Q: The target is riboflavin kinase from Dictyostelia: MEIERGSFTPIEKLPLYFKGSVITGFGRGSKQLGIPTANLPVEELEEELKDIPIGVYYGWANVEGLENDNVYPMAMSIGWNPFYKNTKKTIEIHLIHHFERDFYGAELRAIGLGFIRPMCDFKTLEELVKAINDDIEYGKKCLEKPEFKKIKQDPFFINKQ
The starting nanobody, numbered sequentially along its chain, is: EVQLLESGGGLVQPGGSLRLSCAASGRQSLIILMAWFRQAPGKERELVSEITYTGSTNYADSVKGRFTISRDNSKNTLYLQMNSLKPEDTAVYYCNANLYEGDMWYDYWGQGTLVTVSS

The predicted pose of the binder on its target:
């Protein structure tokens, strides 16, 4: 399966700055695949996500109080929540870093910088894993651009309290 | 959307056996992980067993050697064979499916089936 990345209309609402407490979510399957995701409360992010197209994005993120607030690459999905009859968006973030422990309840800060691709459905586990790994590699390459690499140092990631 | 329907619960004597089933229906989805949870009166819901799409399993210590989880991917059906049942196994048993659809992870729950282990 061949998925096109990066050939889409620019997203004018980016960069997108947001934060939230990591909640227990739908991450058990993603952890089993070695790509754990963090879910954020959608109610706190409704206005931030209002004009953001659904799809897969890349950027930077950190978790307050873990590993000296180091900032890591991230991939994130912005999609519709079927439990709200597709009237509210949800956001799932995969930090491209192995943490020694879960961080539910910790504050995650993220800056979304670019669009990778529209949402897809996958029929096999192999297609799913390949697509996620390719998204990660694409996002990491994009983050090497000087204009994005400097954002790793953005004051937004500095937690003062 | 996925709907989960459990069956097979009931009243059984200590030492007895029951087999729970859970049928998953709805849109075609990639169901990565299926699980049985249970909730006894006054207790928190707890994981009993889980099974991946590829057949790898995990069990709570309290049921190892007595319960066997299995799934039939062609029918999207989950099973729990419960042997050597004890009064402490009394609970509502819930089917759970964690799936990937539209590049998002979703967690679906059944309505539960009651298992009572009593003389």
């Amino acid at each position: 399966m061949e998925i096109e990345r990066g050939s889409f209309t620019p997203i004018e609402k980016l960069p997108l700055y947001f934060k939230g407490s990591v909640i227990t979510g739908f991450g058990r399957g993603s952890k089993q695949l070695g790509i754990p995701t963090a879910n954020l409360p959608v109610e706190e992010l409704e206005e931030e996500l209002k004009d953001i197209p659904i799809g897969v994005y890349y950027g930077w993120a950190n978790v307050e109080g873990l590993e000296n607030d180091n900032v890591y690459p991230m991939a994130m999905s912005i999609g519709w929540n079927p439990f709200y009859k597709n009237t509210k968006k949800t956001i799932e973030i995969h930090l491209i870093h192995h943490f020694e422990r879960d961080f539910y309840g910790a504050e995650l800060r993220a800056i979304g910088l670019g669009f990778i691709r529209p949402m897809c459905d996958f029929k096999t586990l192999e297609e799913l894993v390949k697509a996620i790994n390719d998204d990660i590699e694409y996002g990491k390459k994009c983050l090497e651009k000087p204009e994005f690499k400097k954002i790793k140092q953005d004051p937004f990631f500095i937690n003062k309290q | 959307e996925v709907q989960l329907l459990e069956s097979g619960g009931g009243l059984v004597q200590p030492g007895g056996s029951l087999r729970l089933s859970c049928a998953a229906s709805g849109r075609q989805s990639l169901i990565i992980l299926m699980a049985w949870f249970r909730q006894a009166p006054g207790k928190e819901r707890e994981l009993v067993s889980e099974i991946t799409y590829t057949g790898s399993t995990n069990y709570a210590d309290s049921v190892k050697g007595r319960f066997t989880i299995s799934r039939d991917n062609s029918k999207n059906t989950l099973y729990l064979q419960m042997n050597s049942l004890k009064p402490e196994d009394t609970a509502v048993y819930y089917c759970n499916a964690n799936l990937y659809e539209g590049d998002m992870w979703y967690d679906y729950w059944g309505q539960g089936t009651l298992v009572t282990v009593s003389s």

A: All structures and binding effects here are computed predictions, not laboratory measurements.

Q: Nanobody Asp107, in CDR3, rests against target Phe26. What does Asp107Glu do?

A: Predicted affinity is higher, making this the baseline. The longer side chain finds no steady partner here, so its contacts don't explain the gain.

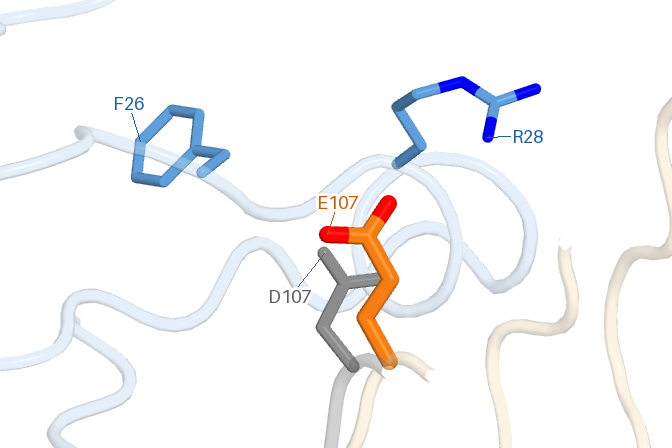
Asp107Glu near Phe26 and Arg28, with the old side chain gray, the new one orange and target residues blue. These views use one predicted model apiece and draw its polar contacts as dashes; the discussion ignores those that don't recur across predictions.

Q: What about Thr52Asn, Asp103Thr and Trp105Leu? The old residues respectively touch target Gln32, form a salt bridge with Arg117, and cover Gly29, Ser30 and Leu33.

A: This mutant is predicted to bind better and becomes the baseline. Asn52 hydrogen-bonds to target Gln32, while Leu105 keeps a backbone bond to Glu92. Thr103 trades the salt bridge for a hydrogen bond to Ser77 and packing against Phe122 and Ile132, which may suit its partly nonpolar side chain.

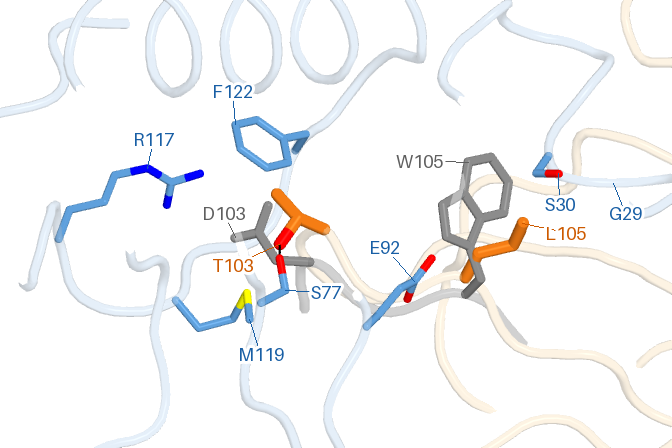
Asp103Thr and Trp105Leu with target Gly29, Ser77, Arg117 and Phe122.

Q: And Leu33Ile, Tyr100Gly, Leu105His and Tyr106Glu? These positions meet target Arg28, Leu128, Gly29 and Pro82, respectively.

A: The model finds binding far less likely and cannot place the mutant confidently. Removing two aromatic rings may cost too much packing.

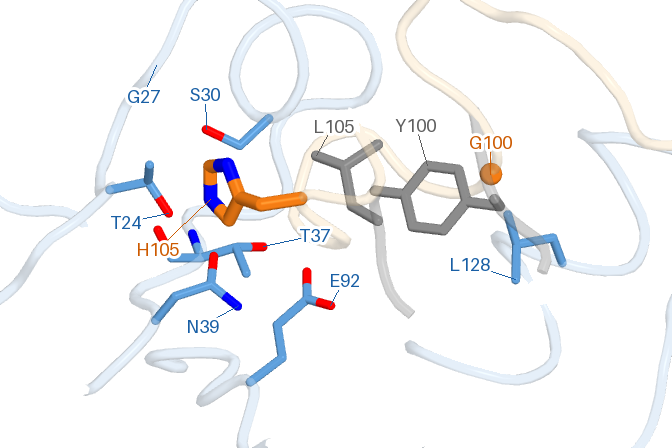
Leu105His and Tyr100Gly laid onto the earlier pose, near target Ser30, Glu92 and Leu128.

Q: Asn98 touches target Gly29, Met104 lies across the strands bearing Ser77 and Glu92, and Tyr106 bonds to the Trp80 backbone. How do Asn98Glu, Met104Leu and Tyr106Phe fare?

A: They are predicted to be neutral together, so the baseline stays. Glu98 pairs with target Arg28, Leu104 keeps methionine's contacts, and Phe106 packs against Pro82, Phe83 and Thr90. Lost packing on target Gln32 may offset any gains.

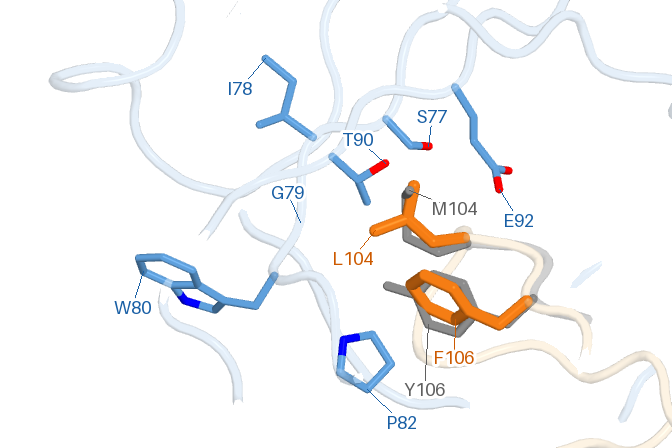
Met104Leu and Tyr106Phe with target Ser77, Trp80, Pro82 and Thr90.

Q: What of Leu30Phe, Leu33Ile, Tyr53Ser and Tyr108Gly? The originals contact target Phe122, Arg28, Leu125 and Pro82, in that order.

A: Predicted affinity is lower. Phe30 loses target Phe122, and the other three only graze the surface, suggesting thinner packing overall.

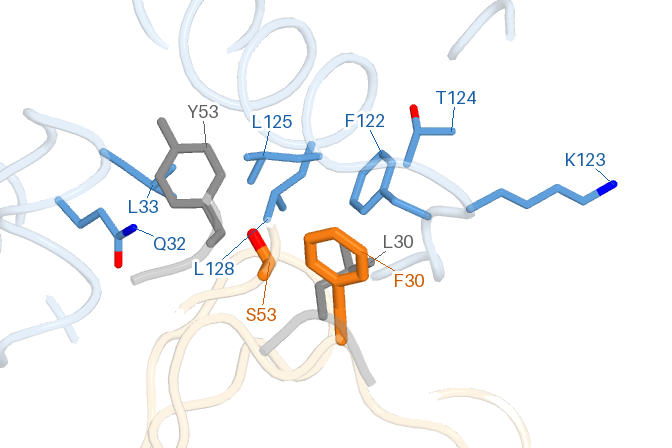
Leu30Phe and Tyr53Ser with target Gln32, Phe122 and Leu125.

Q: Suppose Met104Leu and Tyr106Phe return with Ile32Val and Glu101Arg. Ile32 touches target Gly29, Gln32 and Leu125, and Glu101 pairs with Lys85.

A: The combination is computed to be favorable and is carried forward. Leu104 and Phe106 pack as in their previous appearance, Val32 reaches target Leu33, and Arg101 gives up the salt bridge to lie against Pro82. Better nonpolar fit may help, but no single mutation can be credited.

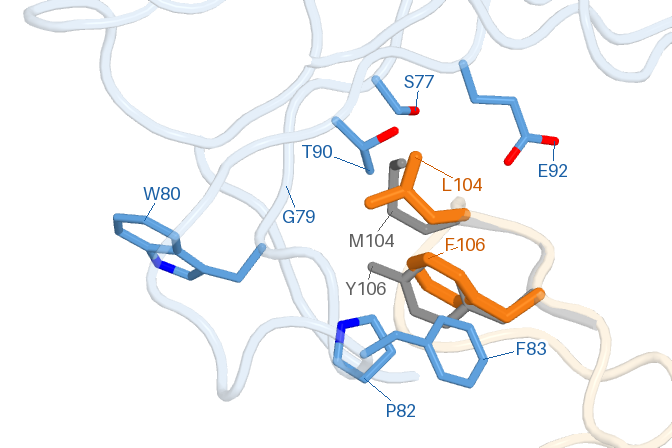
Met104Leu and Tyr106Phe with target Gly79, Pro82, Phe83 and Thr90.

Q: What happens with Gln28Leu, Ile31Leu, Met34Gln and Asn98Glu? Gln28 and Met34 lack steady contacts, Ile31 brushes target Leu125, and Asn98 touches Gly29.

A: By the model, this mutant is more likely to bind, and it becomes the baseline. The CDR1 replacements add no contacts of their own. Glu98 forms a salt bridge with target Arg28 and a hydrogen bond to the Gly29 backbone. An acid plausibly suits that loop, although Glu98 also appears in the neutral mutant.

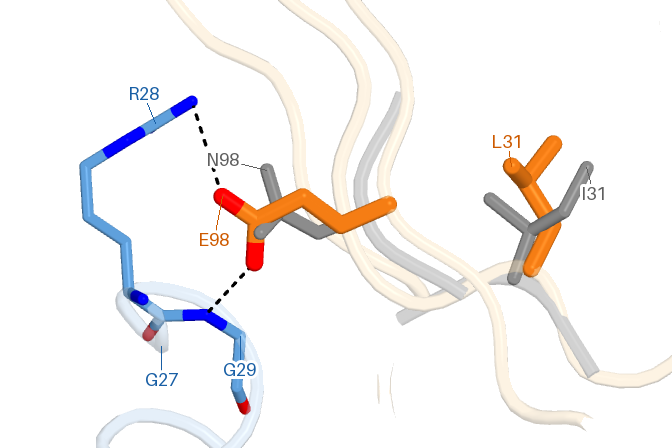
Asn98Glu and Ile31Leu with target Gly27, Arg28 and Gly29.

Q: How about Tyr100Leu, Thr103Asp, Leu104Ser and Phe106Trp? Their current partners include target Leu33, Ser77, Met119 and Thr90, respectively.

A: The set is predicted to be deleterious. Asp103 regains target Arg117 and Leu100 touches Leu125 and Leu128, but Trp106 keeps only Pro82 and Ser104 scarcely reaches Glu92. Serine is probably too small to cover the strands.

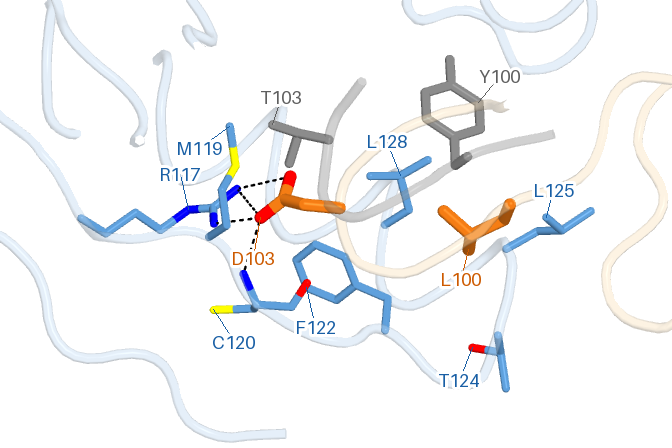
Thr103Asp and Tyr100Leu with target Arg117, Cys120 and Leu128.

Q: Consider Leu30Val, Leu33Ile, Gly102Leu and Tyr108Phe. Leu30 meets target Phe122, Thr124 and Leu125, Leu33 meets Arg28 and Gly29, and Gly102 and Tyr108 skim Cys120 and Pro82.

A: Predicted affinity is much lower. Val30 keeps its partners, Ile33 loses target Arg28, and Phe108 has no steady contact. Leu102 presses against target Cys120 and Asp121, and its bulk may shift neighboring Thr103, which loses its bond to Ser77.

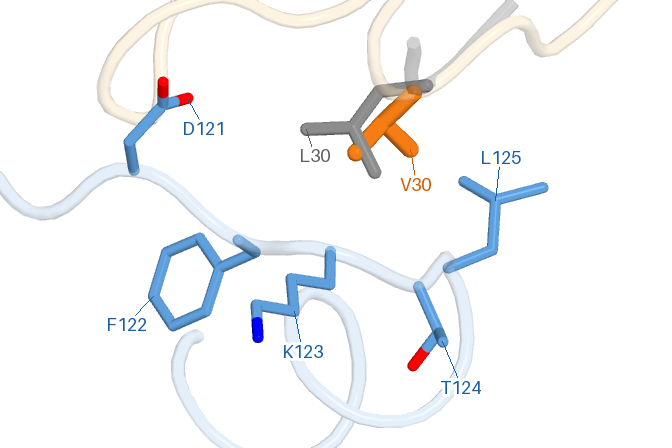
Leu30Val with target Phe122, Thr124 and Leu125.

Q: Arg27 pairs with target Asp121, Leu30 touches Phe122, Leu104 covers the strands, and Phe106 meets Pro82 and Thr90. What follows from Arg27Tyr, Leu30Val, Leu104Gln and Phe106Ala?

A: This mutant is predicted to bind far worse. Val30 holds its contacts, but the salt bridge disappears and Ala106 loses target Thr90. Gln104 adds hydrogen bonds to the strands, which may not repay the cost of burying a polar group.

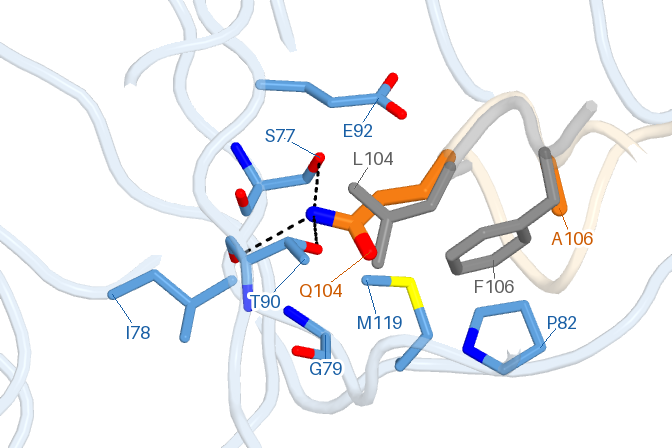
Leu104Gln and Phe106Ala with target Ser77, Gly79, Pro82 and Thr90.

Q: And Leu31Phe, Glu50Ser and Glu98Trp? Leu31 grazes target Leu125, while both glutamates pair with Arg28.

A: They are computed to be unfavorable. Phe31 adds little, Ser50 makes no steady contact, and Trp98 lies against target Phe26 and Gly29. Stripping Arg28 of both acidic partners is the likely cost.

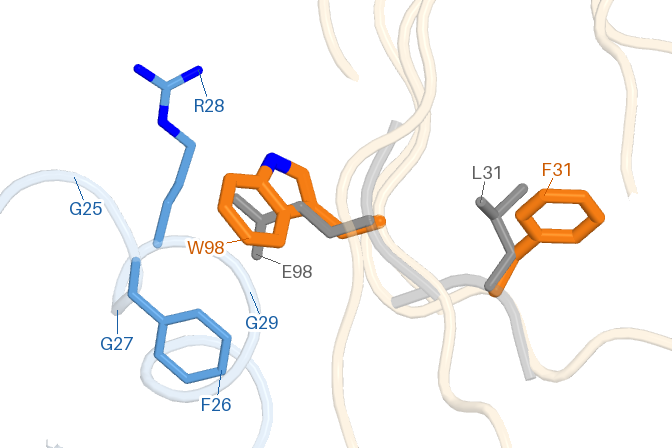
Glu98Trp and Leu31Phe with target Phe26, Arg28 and Gly29.

Q: What does Leu105Phe do alone? The leucine nestles against target Gly27, Gly29 and Ser30.

A: It is predicted to bind worse. Phe105 keeps target Gly27 and the backbone bond to Glu92 but loses Gly29 and Ser30. A rigid ring seems to fit this glycine-rich loop less well, consistent with leucine replacing tryptophan earlier.

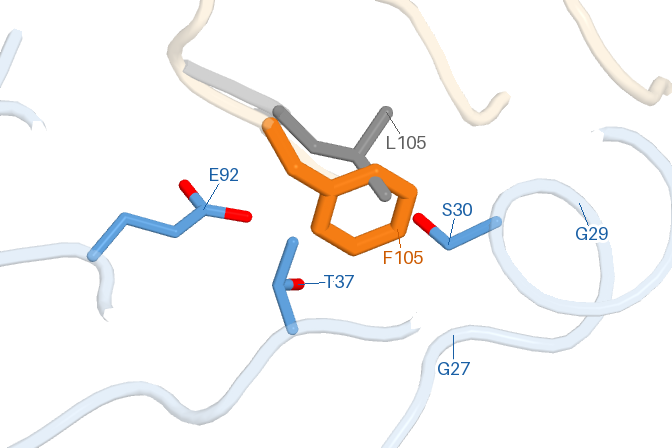
Leu105Phe with target Gly27, Gly29, Ser30 and Glu92.

Q: What about Leu33Ile, Ala35Val, Glu50Lys and Thr103His? The first three all border target Arg28, and Thr103 bonds to Ser77.

A: Binding is far less likely, by the model. His103 bonds to target Ser77 and Asp135, but Ile33 and Val35 touch only lightly. Lys50 loses the salt bridge, and its positive charge may repel target Arg28.

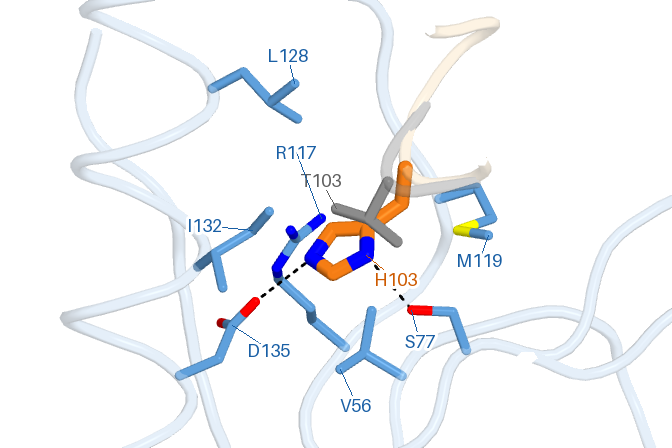
Thr103His with target Val56, Ser77, Ile132 and Asp135.

Q: How do Leu33Phe, Tyr53Arg, Glu98Trp and Gly102Ser fare? The old residues contact target Gly29, Leu33, Arg28 and, lightly, Cys120, respectively.

A: They are computed to be strongly unfavorable. Ser102 bonds to the target Cys120 backbone, but Phe33 loses Gly29, Arg53 loses Leu33, and Trp98 touches only Phe26. Nanobody Asn96 also releases target Arg28, suggesting a weakened polar network.

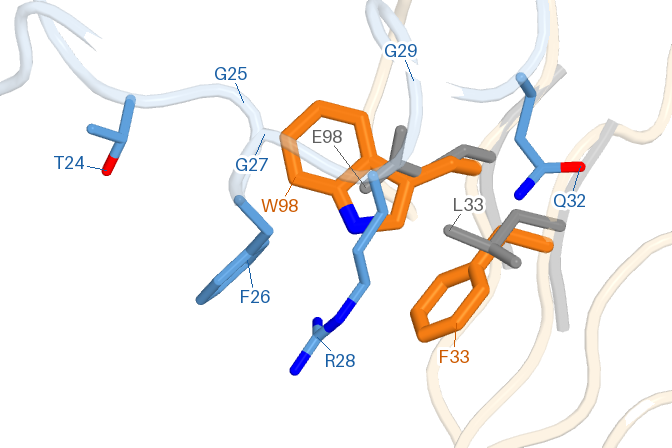
Glu98Trp and Leu33Phe with target Phe26, Arg28 and Gly29.

Q: And Tyr53Leu, Glu98Asp, Tyr100Gln and Leu105Arg? Both tyrosines touch target Leu33, Glu98 pairs with Arg28, and Leu105 meets Gly29.

A: Predicted affinity is far lower, with no reliable pose to inspect. Polar side chains at nanobody positions 100 and 105 may disrupt nonpolar packing.

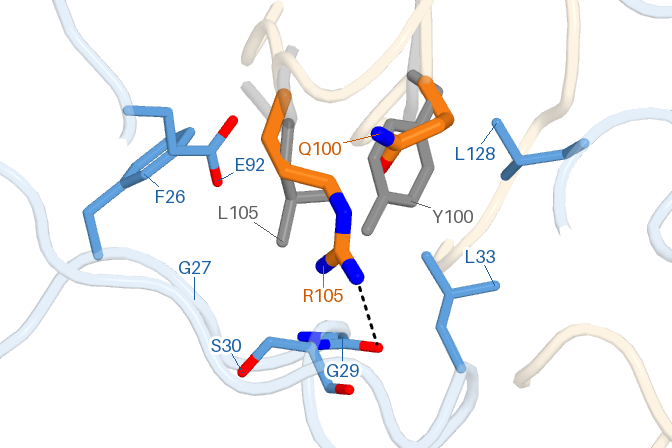
Leu105Arg and Tyr100Gln with target Gly29, Leu33, Glu92 and Leu128.

Q: What of Arg27Ser, Leu33Gln and Tyr100Gln, whose present partners include target Asp121, Arg28 and Leu128, respectively?

A: They are predicted to be highly deleterious, and the pose is again uncertain. Giving up a salt bridge and two hydrophobic side chains could account for that.

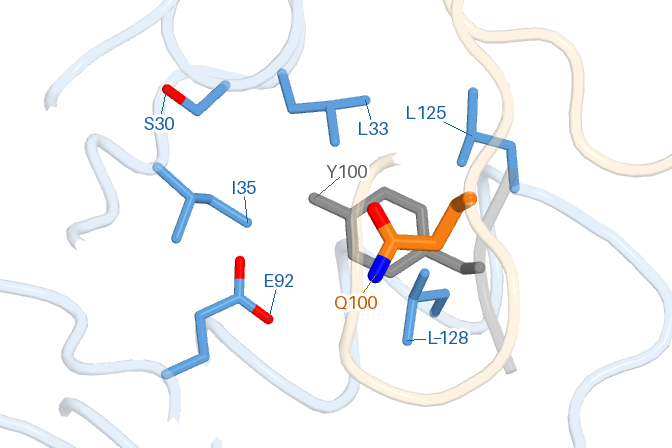
Tyr100Gln with target Leu33, Ile35, Leu125 and Leu128.

Q: Which design is best overall?

A: The baseline reached with Gln28Leu, Ile31Leu, Met34Gln and Asn98Glu. It also carries Ile32Val, Thr52Asn, Glu101Arg, Asp103Thr, Met104Leu, Trp105Leu, Tyr106Phe and Asp107Glu. It is predicted to bind far better than the start, with a confidently modelled interface: EVQLLESGGGLVQPGGSLRLSCAASGRLSLLVLQAWFRQAPGKERELVSEINYTGSTNYADSVKGRFTISRDNSKNTLYLQMNSLKPEDTAVYYCNAELYRGTLLFEYWGQGTLVTVSS

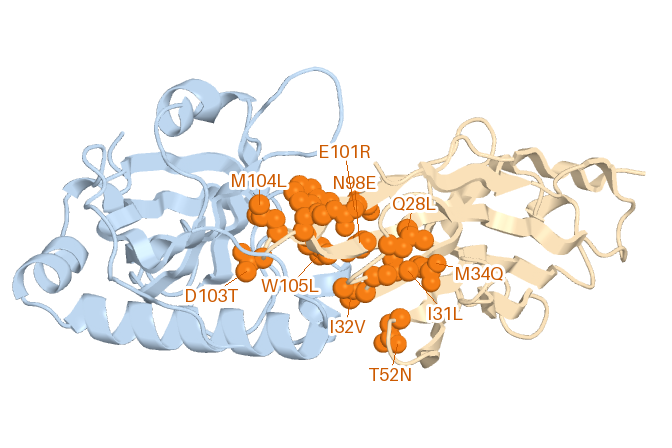
The final complex, with the target pale blue, the binder pale orange and side chains differing from the start as orange spheres.

Q: What does this target want from a binder?

A: The predictions favor surrounding target Arg28 with nanobody Glu50, Glu98 and Asn96, while Asn52 bonds to target Gln32 and Arg27 pairs with target Asp121. Nanobody Leu30, Val32, Tyr53 and Tyr100 supply hydrophobic cover for the target's Leu33, Leu125 and Leu128.

In CDR3, the model favors glycine at 102, small polar threonine at 103, an aliphatic side chain at 104 over the target's strands, leucine at 105 against its glycine-rich loop, and an aromatic ring at 106 beside its Pro82.

It disfavors removing the acids near target Arg28, putting small or polar residues at nanobody position 104, and replacing nanobody Leu33 or Tyr100. Those warnings come from combined mutations, so they are less certain than the predicted preference for leucine over phenylalanine at 105.